# Editing an antibody against a bacterial HIT domain-containing protein

Our target is a bacterial HIT domain-containing protein: MEGEVKRFELHPRLAADCFVAGHFELSLLLLMNDARYPWFILVPQRADVSEIHQLSGALRQQLMSESAAVSEALAVGFSADKINIAALGNVVPQLHVHHIARFRDDPAWPAPVWGKFPAIHYVDDAQLAVIQRLIAHLPPEMLDRA

Our starting antibody Fv, with each chain numbered sequentially: VH: EVQLQQSGPELVKPGASVKMSCKASGYTFTSYTIHWVKQKPGQGLEWIGYINILIEDLKYNEKFKGKATLTSDKSSSTAYMELSSLTSEDSAVYYCARGLLMSYWGQGTLVTVSA VL: DIVMTQSPATLSVTPGDRVSLSCRASQSVGTQLHWYRQKSHESPRLLIKYVSELQSGIPSRFSGSGSGSDFTLSINSVEPEDVGVYYCQNKKNGTITFGSGTKLEIK

In silico complex, binder last:
Amino acid sequence: MEGEVKRFELHPRLAADCFVAGHFELSLLLLMNDARYPWFILVPQRADVSEIHQLSGALRQQLMSESAAVSEALAVGFSADKINIAALGNVVPQLHVHHIARFRDDPAWPAPVWGKFPAIHYVDDAQLAVIQRLIAHLPPEMLDRA
Amino acid sequence: EVQLQQSGPELVKPGASVKMSCKASGYTFTSYTIHWVKQKPGQGLEWIGYINILIEDLKYNEKFKGKATLTSDKSSSTAYMELSSLTSEDSAVYYCARGLLMSYWGQGTLVTVSA
Amino acid sequence: DIVMTQSPATLSVTPGDRVSLSCRASQSVGTQLHWYRQKSHESPRLLIKYVSELQSGIPSRFSGSGSGSDFTLSINSVEPEDVGVYYCQNKKNGTITFGSGTKLEIK
């Protein structure tokens, strides 16, 4: 059984642009390196998955459970006005689902965050506090931290 | 309340196999990984492996490949471990534990291998 | 493979003593270092996760510290209920390793 399936690997561009916060039972949890928004990404840990419909029904249900947990943690932990959720795979085909806390006074409001401004990177390990803040609002022990 | 109820003690002969169970209640069985841990009398804890029931992913400690087989039955919310080709070195208490941090444990199943 | 070595193997103390239990990994384990206690005839119980975070319901007299490959569990005033065997545990690449254990006894 071990070694009989293709191994999951995080796409190099996601690895370069994000910090690994940990993993759930299904998905890797990433923080986008853009300090303007609390912006987390779920990547299902399955090889050769580029679209949601390629997941089985049980895996889709789990993905939605993990997505709902991250969304609630963003809403409560960051006092978000809205949560934007998207799977945009034209550049990075590996299935990855964005969860972005939006604020009425954020730089891109009311537009989507893509194509508006260059990223502002986290400095002095400030990303750690953002990750910790999200984790504090997740269900207990749901995430295994990186 | 989360509970893991393990099957009762087993007295078995060398060379035989034994299959023990870990029945889960109080949570959604498919949403959490089940680990198995060995403890010989008066000795420490030794991790055997896990089954991630949802994605059907298994991982074994190399020492237990070929010795232990992990399975599950979603309909009965039960995880199983089978030990094969038993020797006296397999006499131990075997625990199941739930979750990424193993925060919930079963009560253990005693296996005694005696000629 | 990671080897987790705990010292001392046995520690006999008087109630009220401050104690420290050592766990050394054969290589750096980052923050994936957790502590369990097993009382006689009981299953293990998670006490401390990620080096220093107390699990819900664990008394504040327990604390964890360390980094890299050297870690410590401390009890600032031992109570009789603290007797048992303490195990450190690491997870790396899905593989779990328990330490050798430290038995804590009351004199």

Nobody has measured binding here, and every structure and outcome we discuss comes from a computational prediction.

## Heavy Ile55Val

We begin in CDR-H2, where heavy Ile55 grazes the target's Glu25, Leu26, Arg46 and Leu59. Valine keeps the branching but is one carbon shorter.

Against the starting design, our reference, this edit is predicted to be very harmful. The model can no longer place the antibody reliably. Perhaps valine falls short of the target's leucines, though such light contacts hardly explain so large a loss.

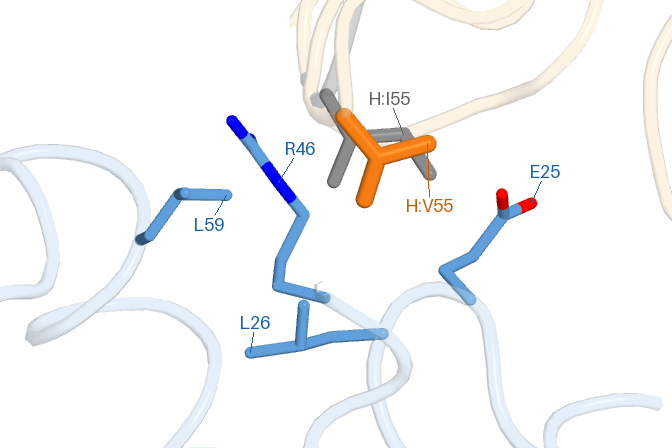
Heavy Ile55Val near target Glu25, Leu26, Arg46 and Leu59, with the old side chain gray, the new one orange and target residues blue. In every panel, a dashed line is a polar contact in that particular model; the discussion ignores those that don't recur across predictions.

## Heavy Ser31His and light Gln32Arg

Next we change both chains. Heavy Ser31, in CDR-H1, brushes the target's Glu25 and Gln62. Light Gln32, in CDR-L1, hydrogen-bonds to the target's Asp144 and the backbone of Arg145.

The variant badly underperforms the reference in silico, and its binding mode becomes uncertain. Arginine might suit Asp144, but it could also repel Arg145, while histidine may crowd its surroundings. We cannot tell which edit is responsible.

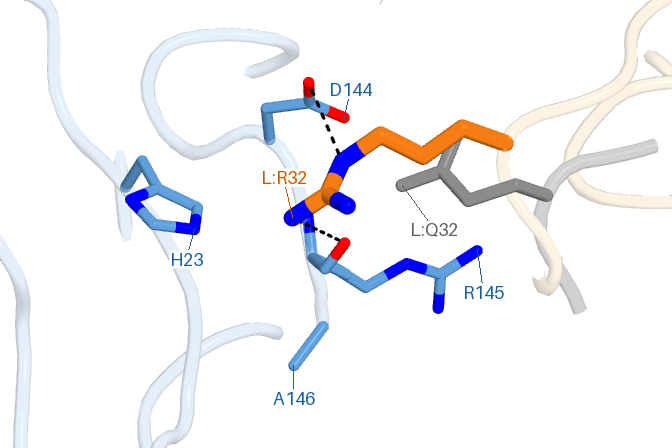
Light Gln32Arg with target His23, Asp144, Arg145 and Ala146.

## Heavy Leu58His

Back in CDR-H2, heavy Leu58 rests against Met1, the target's first residue. We put a polar histidine ring in its place.

The prediction calls this harmless, with no gain over the reference. Histidine makes no lasting contact with the target, which suggests that touching Met1 contributes little.

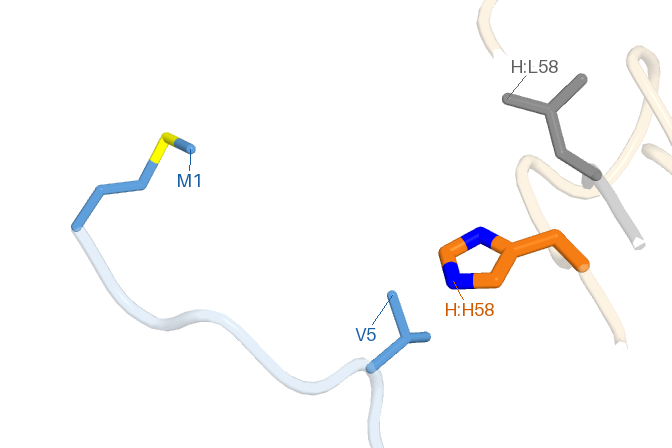
Heavy Leu58His with target Met1 and Val5.

## Light Tyr50Glu

Light Tyr50, in CDR-L2, lies against the target's Arg145 and hydrogen-bonds to its backbone and to Asp144. Here it becomes glutamate.

In silico, the variant falls far below the reference, and no dependable arrangement of the complex emerges. An acid could pair with Arg145, but it probably gives up too much: the broad ring, the hydroxyl donor, and a neutral presence beside the negative Asp144.

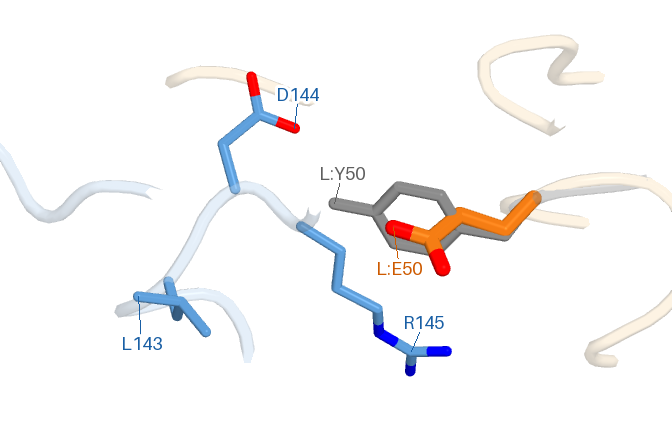
Light Tyr50Glu, laid onto the reference pose, with target Leu143, Asp144 and Arg145.

## Heavy Thr33Tyr

In CDR-H1, heavy Thr33 hydrogen-bonds to the target's Glu25, through both backbone and side-chain interactions. Tyrosine also has a hydroxyl, at the end of a large ring.

This edit is predicted to be severely harmful, and the docking becomes unreliable. The likely problem is geometry, since a hydroxyl so far from the backbone cannot stand in for threonine's, and the ring needs extra room.

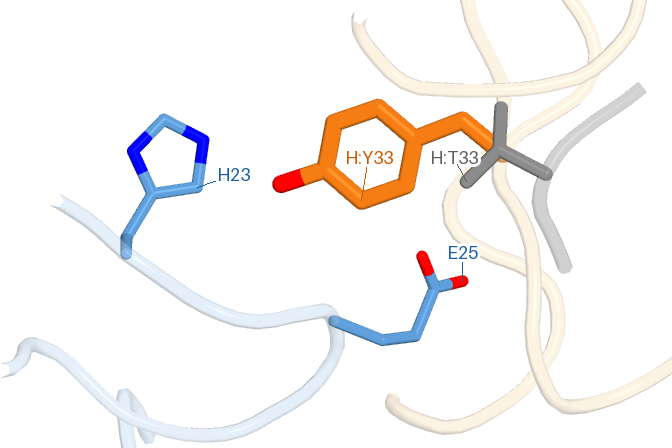
Heavy Thr33Tyr with target His23 and Glu25.

## Heavy Leu58Gly

We return to heavy Leu58, the neighbour of the target's Met1, and remove its side chain altogether.

The variant underperforms in silico, and the model is unsure where it sits. Histidine lost the Met1 contact at no cost, so that is an unlikely cause. More plausibly, glycine loosens CDR-H2 or removes support within the antibody.

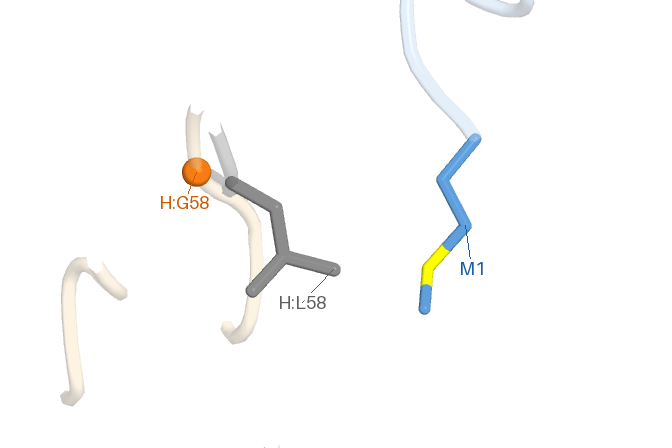
Heavy Leu58Gly, laid onto the reference pose, with target Met1.

## Heavy Ser31Gly

Now glycine replaces heavy Ser31, which only skims the target's Glu25 and Gln62.

This variant runs level with the reference in silico. Glycine keeps the same faint contacts, so the serine hydroxyl seems to add little in this setting. We stay with the starting design.

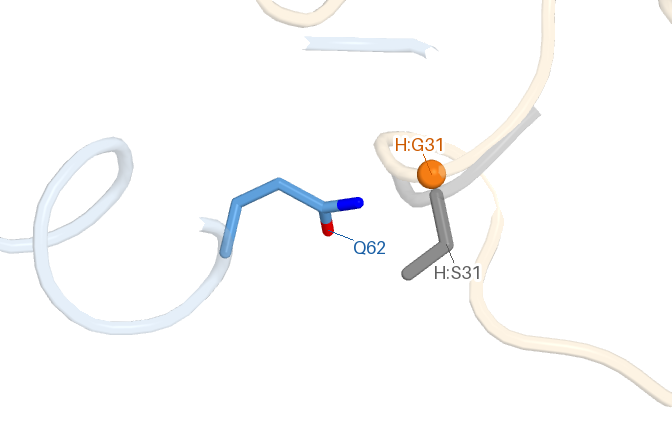
Heavy Ser31Gly with target Gln62.

## Heavy Leu100Met and light Gln55Val

Heavy Leu100, in CDR-H3, nestles against the target's His23, Glu25 and Asp144. Light Gln55, in CDR-L2, hydrogen-bonds to the target's Glu141. They become methionine and valine, respectively.

Together the edits are predicted to be harmless, and the reference stands. Methionine keeps leucine's partners and also reaches Phe24. Valine loses the bond to Glu141, and heavy Leu101 slips off that residue too. A gain may be cancelling a loss, or neither may matter much.

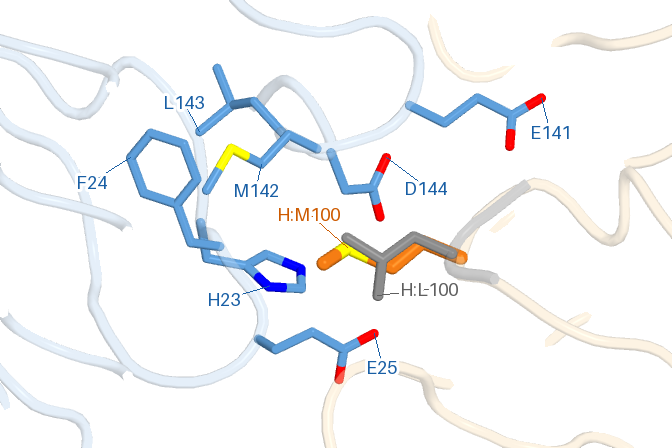
Heavy Leu100Met with target His23, Phe24, Glu25 and Glu141 through Asp144.

## Heavy Phe29Ser

Heavy Phe29, in CDR-H1, has no consistent contact with the target. We exchange its ring for a small, polar serine.

The variant outperforms the reference by a wide margin in silico and becomes our new reference. Serine makes no stable contact either, but hydrogen bonds appear elsewhere: a backbone bond between heavy Tyr32 and the target's Glu25, and a bond from light Lys91 to the target's His23. Phenylalanine here usually anchors CDR-H1 in the antibody's core, so removing it may let the loop settle differently.

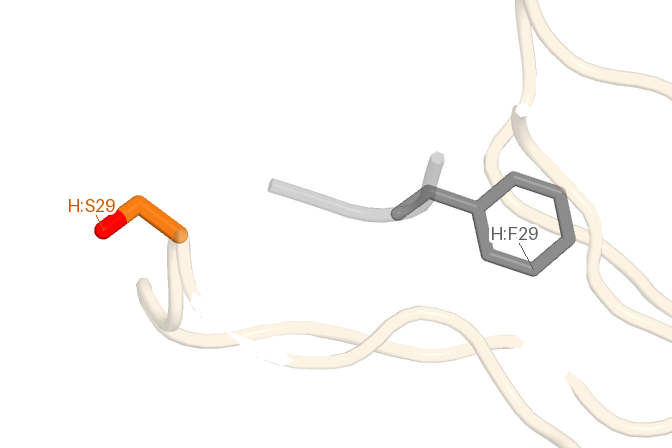
Heavy Phe29Ser, with the old binder laid onto the new pose and no target residue close enough to draw.

## Heavy Leu101Tyr

In this reference, heavy Leu101 of CDR-H3 lightly touches the target's Glu141 and Asp144. Tyrosine offers a larger surface and a hydroxyl.

The edit is predicted to be harmful. The ring does press against Glu141, and heavy Lys65 gains a salt bridge to the target's Glu4. However, heavy Leu100 loses Glu25, light Gln55 loses its bond to Glu141, and light Lys91 loses its bond to His23. The extra bulk appears to shift the antibody at its neighbours' expense.

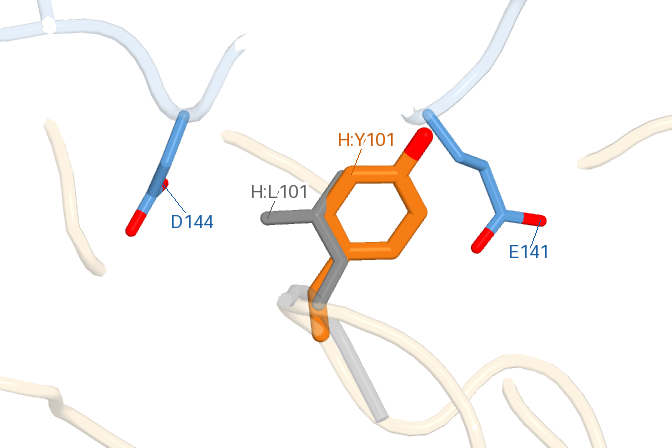
Heavy Leu101Tyr with target Glu141 and Asp144.

## Heavy Ile55Leu

Heavy Ile55 now sits against the target's Leu26 and Leu59. We try leucine, which has the same size but branches differently.

This one is predicted to be harmless, and we keep isoleucine. Leucine meets the same target residues. Taken with valine, this suggests that hydrophobic reach matters more than branching, although valine was tried on an earlier reference.

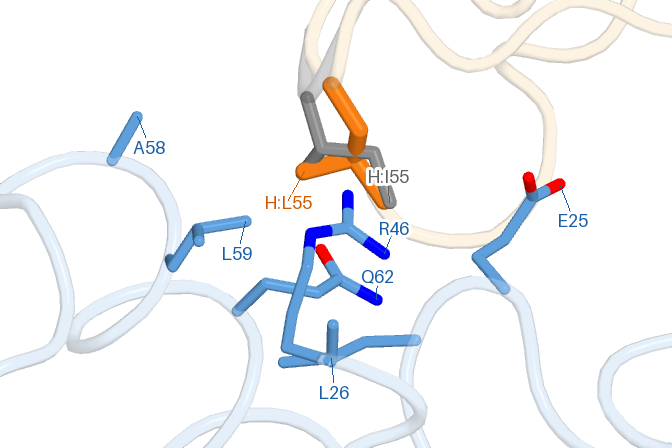
Heavy Ile55Leu with target Glu25, Leu26, Arg46, Ala58, Leu59 and Gln62.

## Heavy Ser31Asp and heavy Leu54Ala

Heavy Ser31 grazes the target's Glu25, while heavy Leu54, in CDR-H2, brushes Ala58 and Gln62 on a target helix. We make the first aspartate and the second alanine.

The pair underperforms the reference in silico. Aspartate puts a negative charge close to Glu25, alanine retains only a faint touch on Ala58, and light Lys91 loses its bond to His23. Repulsion is a plausible cause, but we cannot separate it from the shortened leucine.

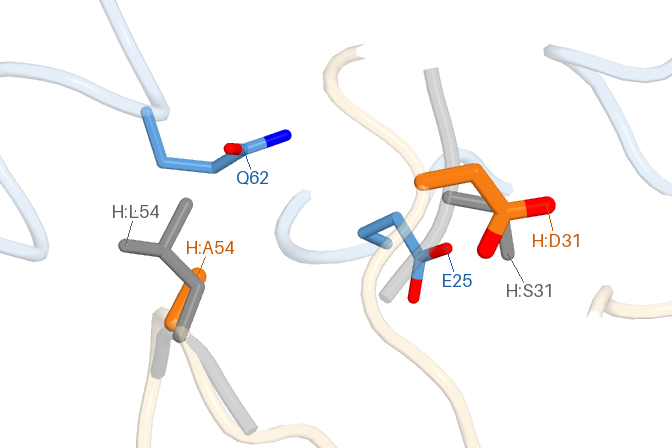
Heavy Ser31Asp and Leu54Ala with target Glu25 and Gln62.

## Light Glu53Asp

Light Glu53, in CDR-L2, forms a salt bridge with the target's Arg145. Aspartate carries the same charge on a shorter arm.

In silico it makes no real difference, so the reference is unchanged. The salt bridge survives, probably because the long, flexible arginine can reach either acid.

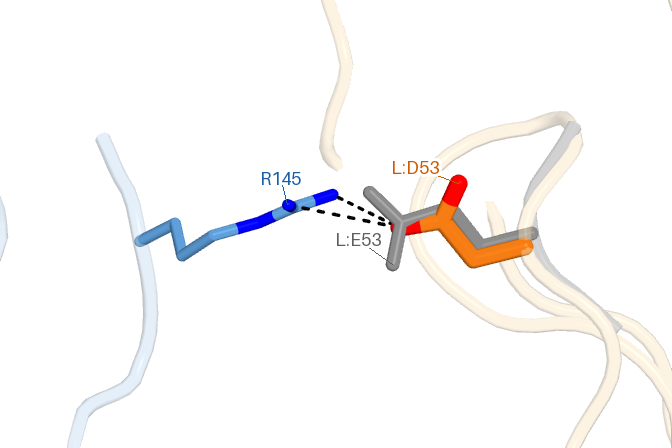
Light Glu53Asp with target Arg145.

## Heavy Tyr32Asn and light Lys91Arg

Heavy Tyr32 shares a backbone hydrogen bond with the target's Glu25. Light Lys91, in CDR-L3, hydrogen-bonds to the target's His23 and forms a salt bridge with Asp144. They become asparagine and arginine, respectively.

The combination is predicted to be helpful, and we carry both edits forward. Asparagine preserves the backbone bond, and arginine keeps the salt bridge while dropping His23. Heavy Leu54 also settles against the target's Ala58 and Gln61. Arginine's broad charged group may suit Asp144 better, but this variant alone cannot assign the credit.

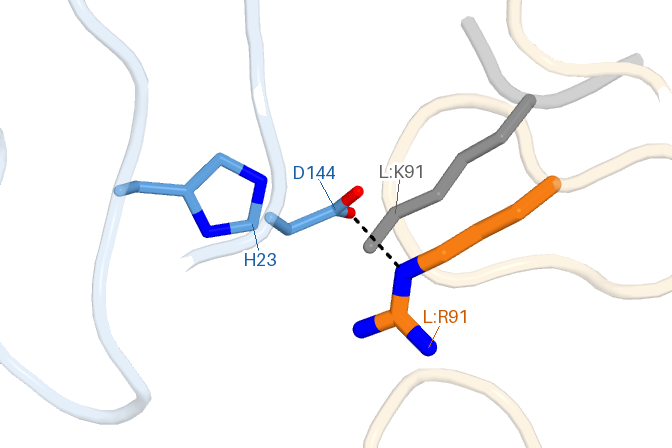
Light Lys91Arg with target His23 and Asp144.

## Heavy Ser31Gly, on the current reference

Heavy Ser31 now hydrogen-bonds to the target's Glu25. In this changed setting, we again replace it with glycine.

The variant outperforms the reference in silico and takes its place. Glycine only skims Glu25, but heavy Ser29 now meets the target's Pro139 and hydrogen-bonds to the backbone of Pro140. Meanwhile heavy Thr30 leaves Pro139, and heavy Leu54 loses its close fit with Ala58 and Gln61. Glycine's flexibility may let CDR-H1 bring Ser29 into play. That would explain why the same edit did nothing while position 29 was phenylalanine.

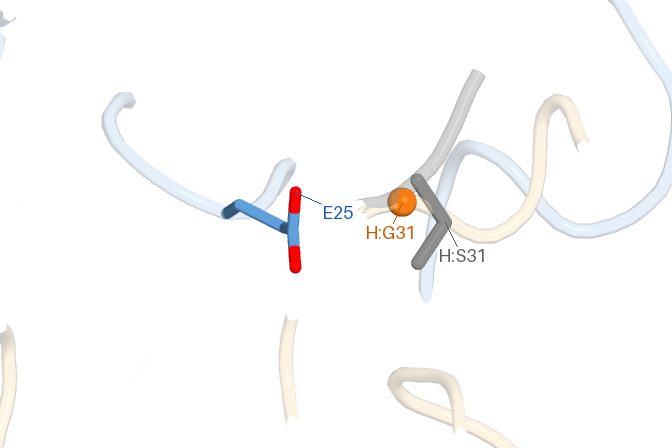
Heavy Ser31Gly with target Glu25.

## Heavy Asn32Tyr

Heavy Asn32 has a backbone hydrogen bond with the target's Glu25. We restore the original tyrosine.

The reversal is predicted to be harmless, and asparagine stays. The backbone bond persists with either side chain. This hints that light Arg91 supplied the earlier pair's gain, although heavy Gly31 has since changed the context.

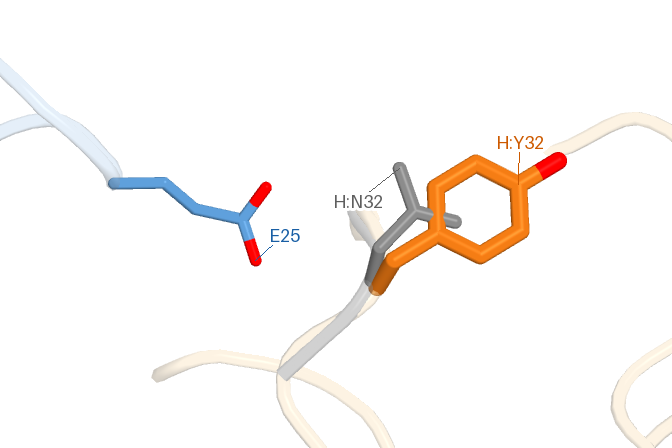
Heavy Asn32Tyr with target Glu25.

## Heavy Tyr104Phe

At the end of CDR-H3, heavy Tyr104 makes glancing contact with the target's Glu141. Phenylalanine removes just the hydroxyl.

The variant ties with the reference in silico, and we keep tyrosine. The same light contact remains, so the hydroxyl appears dispensable.

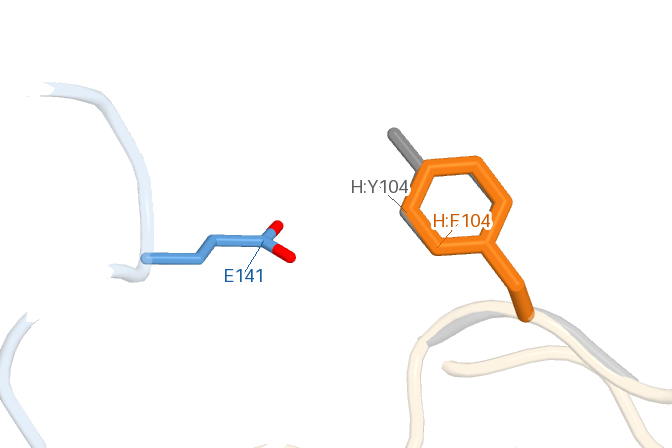
Heavy Tyr104Phe with target Glu141.

## The resulting design

Our best design carries heavy Phe29Ser, Ser31Gly and Tyr32Asn, with light Lys91Arg. It far outperforms the starting design in silico, and its interface is predicted with confidence.

Its sequence is: VH: EVQLQQSGPELVKPGASVKMSCKASGYTSTGNTIHWVKQKPGQGLEWIGYINILIEDLKYNEKFKGKATLTSDKSSSTAYMELSSLTSEDSAVYYCARGLLMSYWGQGTLVTVSA VL: DIVMTQSPATLSVTPGDRVSLSCRASQSVGTQLHWYRQKSHESPRLLIKYVSELQSGIPSRFSGSGSGSDFTLSINSVEPEDVGVYYCQNRKNGTITFGSGTKLEIK

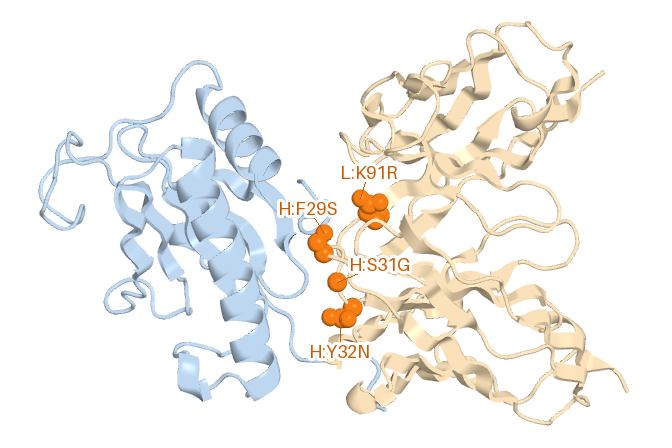
The whole final complex, with the target pale blue, the binder pale orange and the side chains that differ from the start as orange spheres.

## What this target wants from a binder

Around the target's Glu25, the predictions favor compact polar partners. Heavy Thr33 and Asn52 hydrogen-bond to it, and heavy position 32 contributes a backbone bond. They also favor small residues at heavy 29 and 31, which seem to let CDR-H1 reach the target's Pro139 and Pro140.

Nearby, the favored contacts are hydrophobic. Heavy 55 suits isoleucine or leucine against the target's Leu26 and Leu59, and heavy Leu100 covers His23 and Phe24, with Leu101 against Glu141 and Asp144. At the edge of this patch, heavy Asp57 pairs with the target's Arg46.

Along the target's C-terminal tail, the predictions favor matched charges and hydrogen bonds. Glu141 meets light Lys49, light Gln55 and heavy Ser103. Asp144 takes a positive residue at light 91, probably best arginine, and Arg145 takes either acid at light 53. Light Gln32 and Tyr50 bridge Asp144 and the Arg145 backbone.

The predictions argue against tyrosine at heavy 33 or 101, valine at heavy 55, glycine at heavy 58 and glutamate at light 50. With less certainty, because they came in pairs, they also discourage histidine or aspartate at heavy 31, alanine at heavy 54 and arginine at light 32.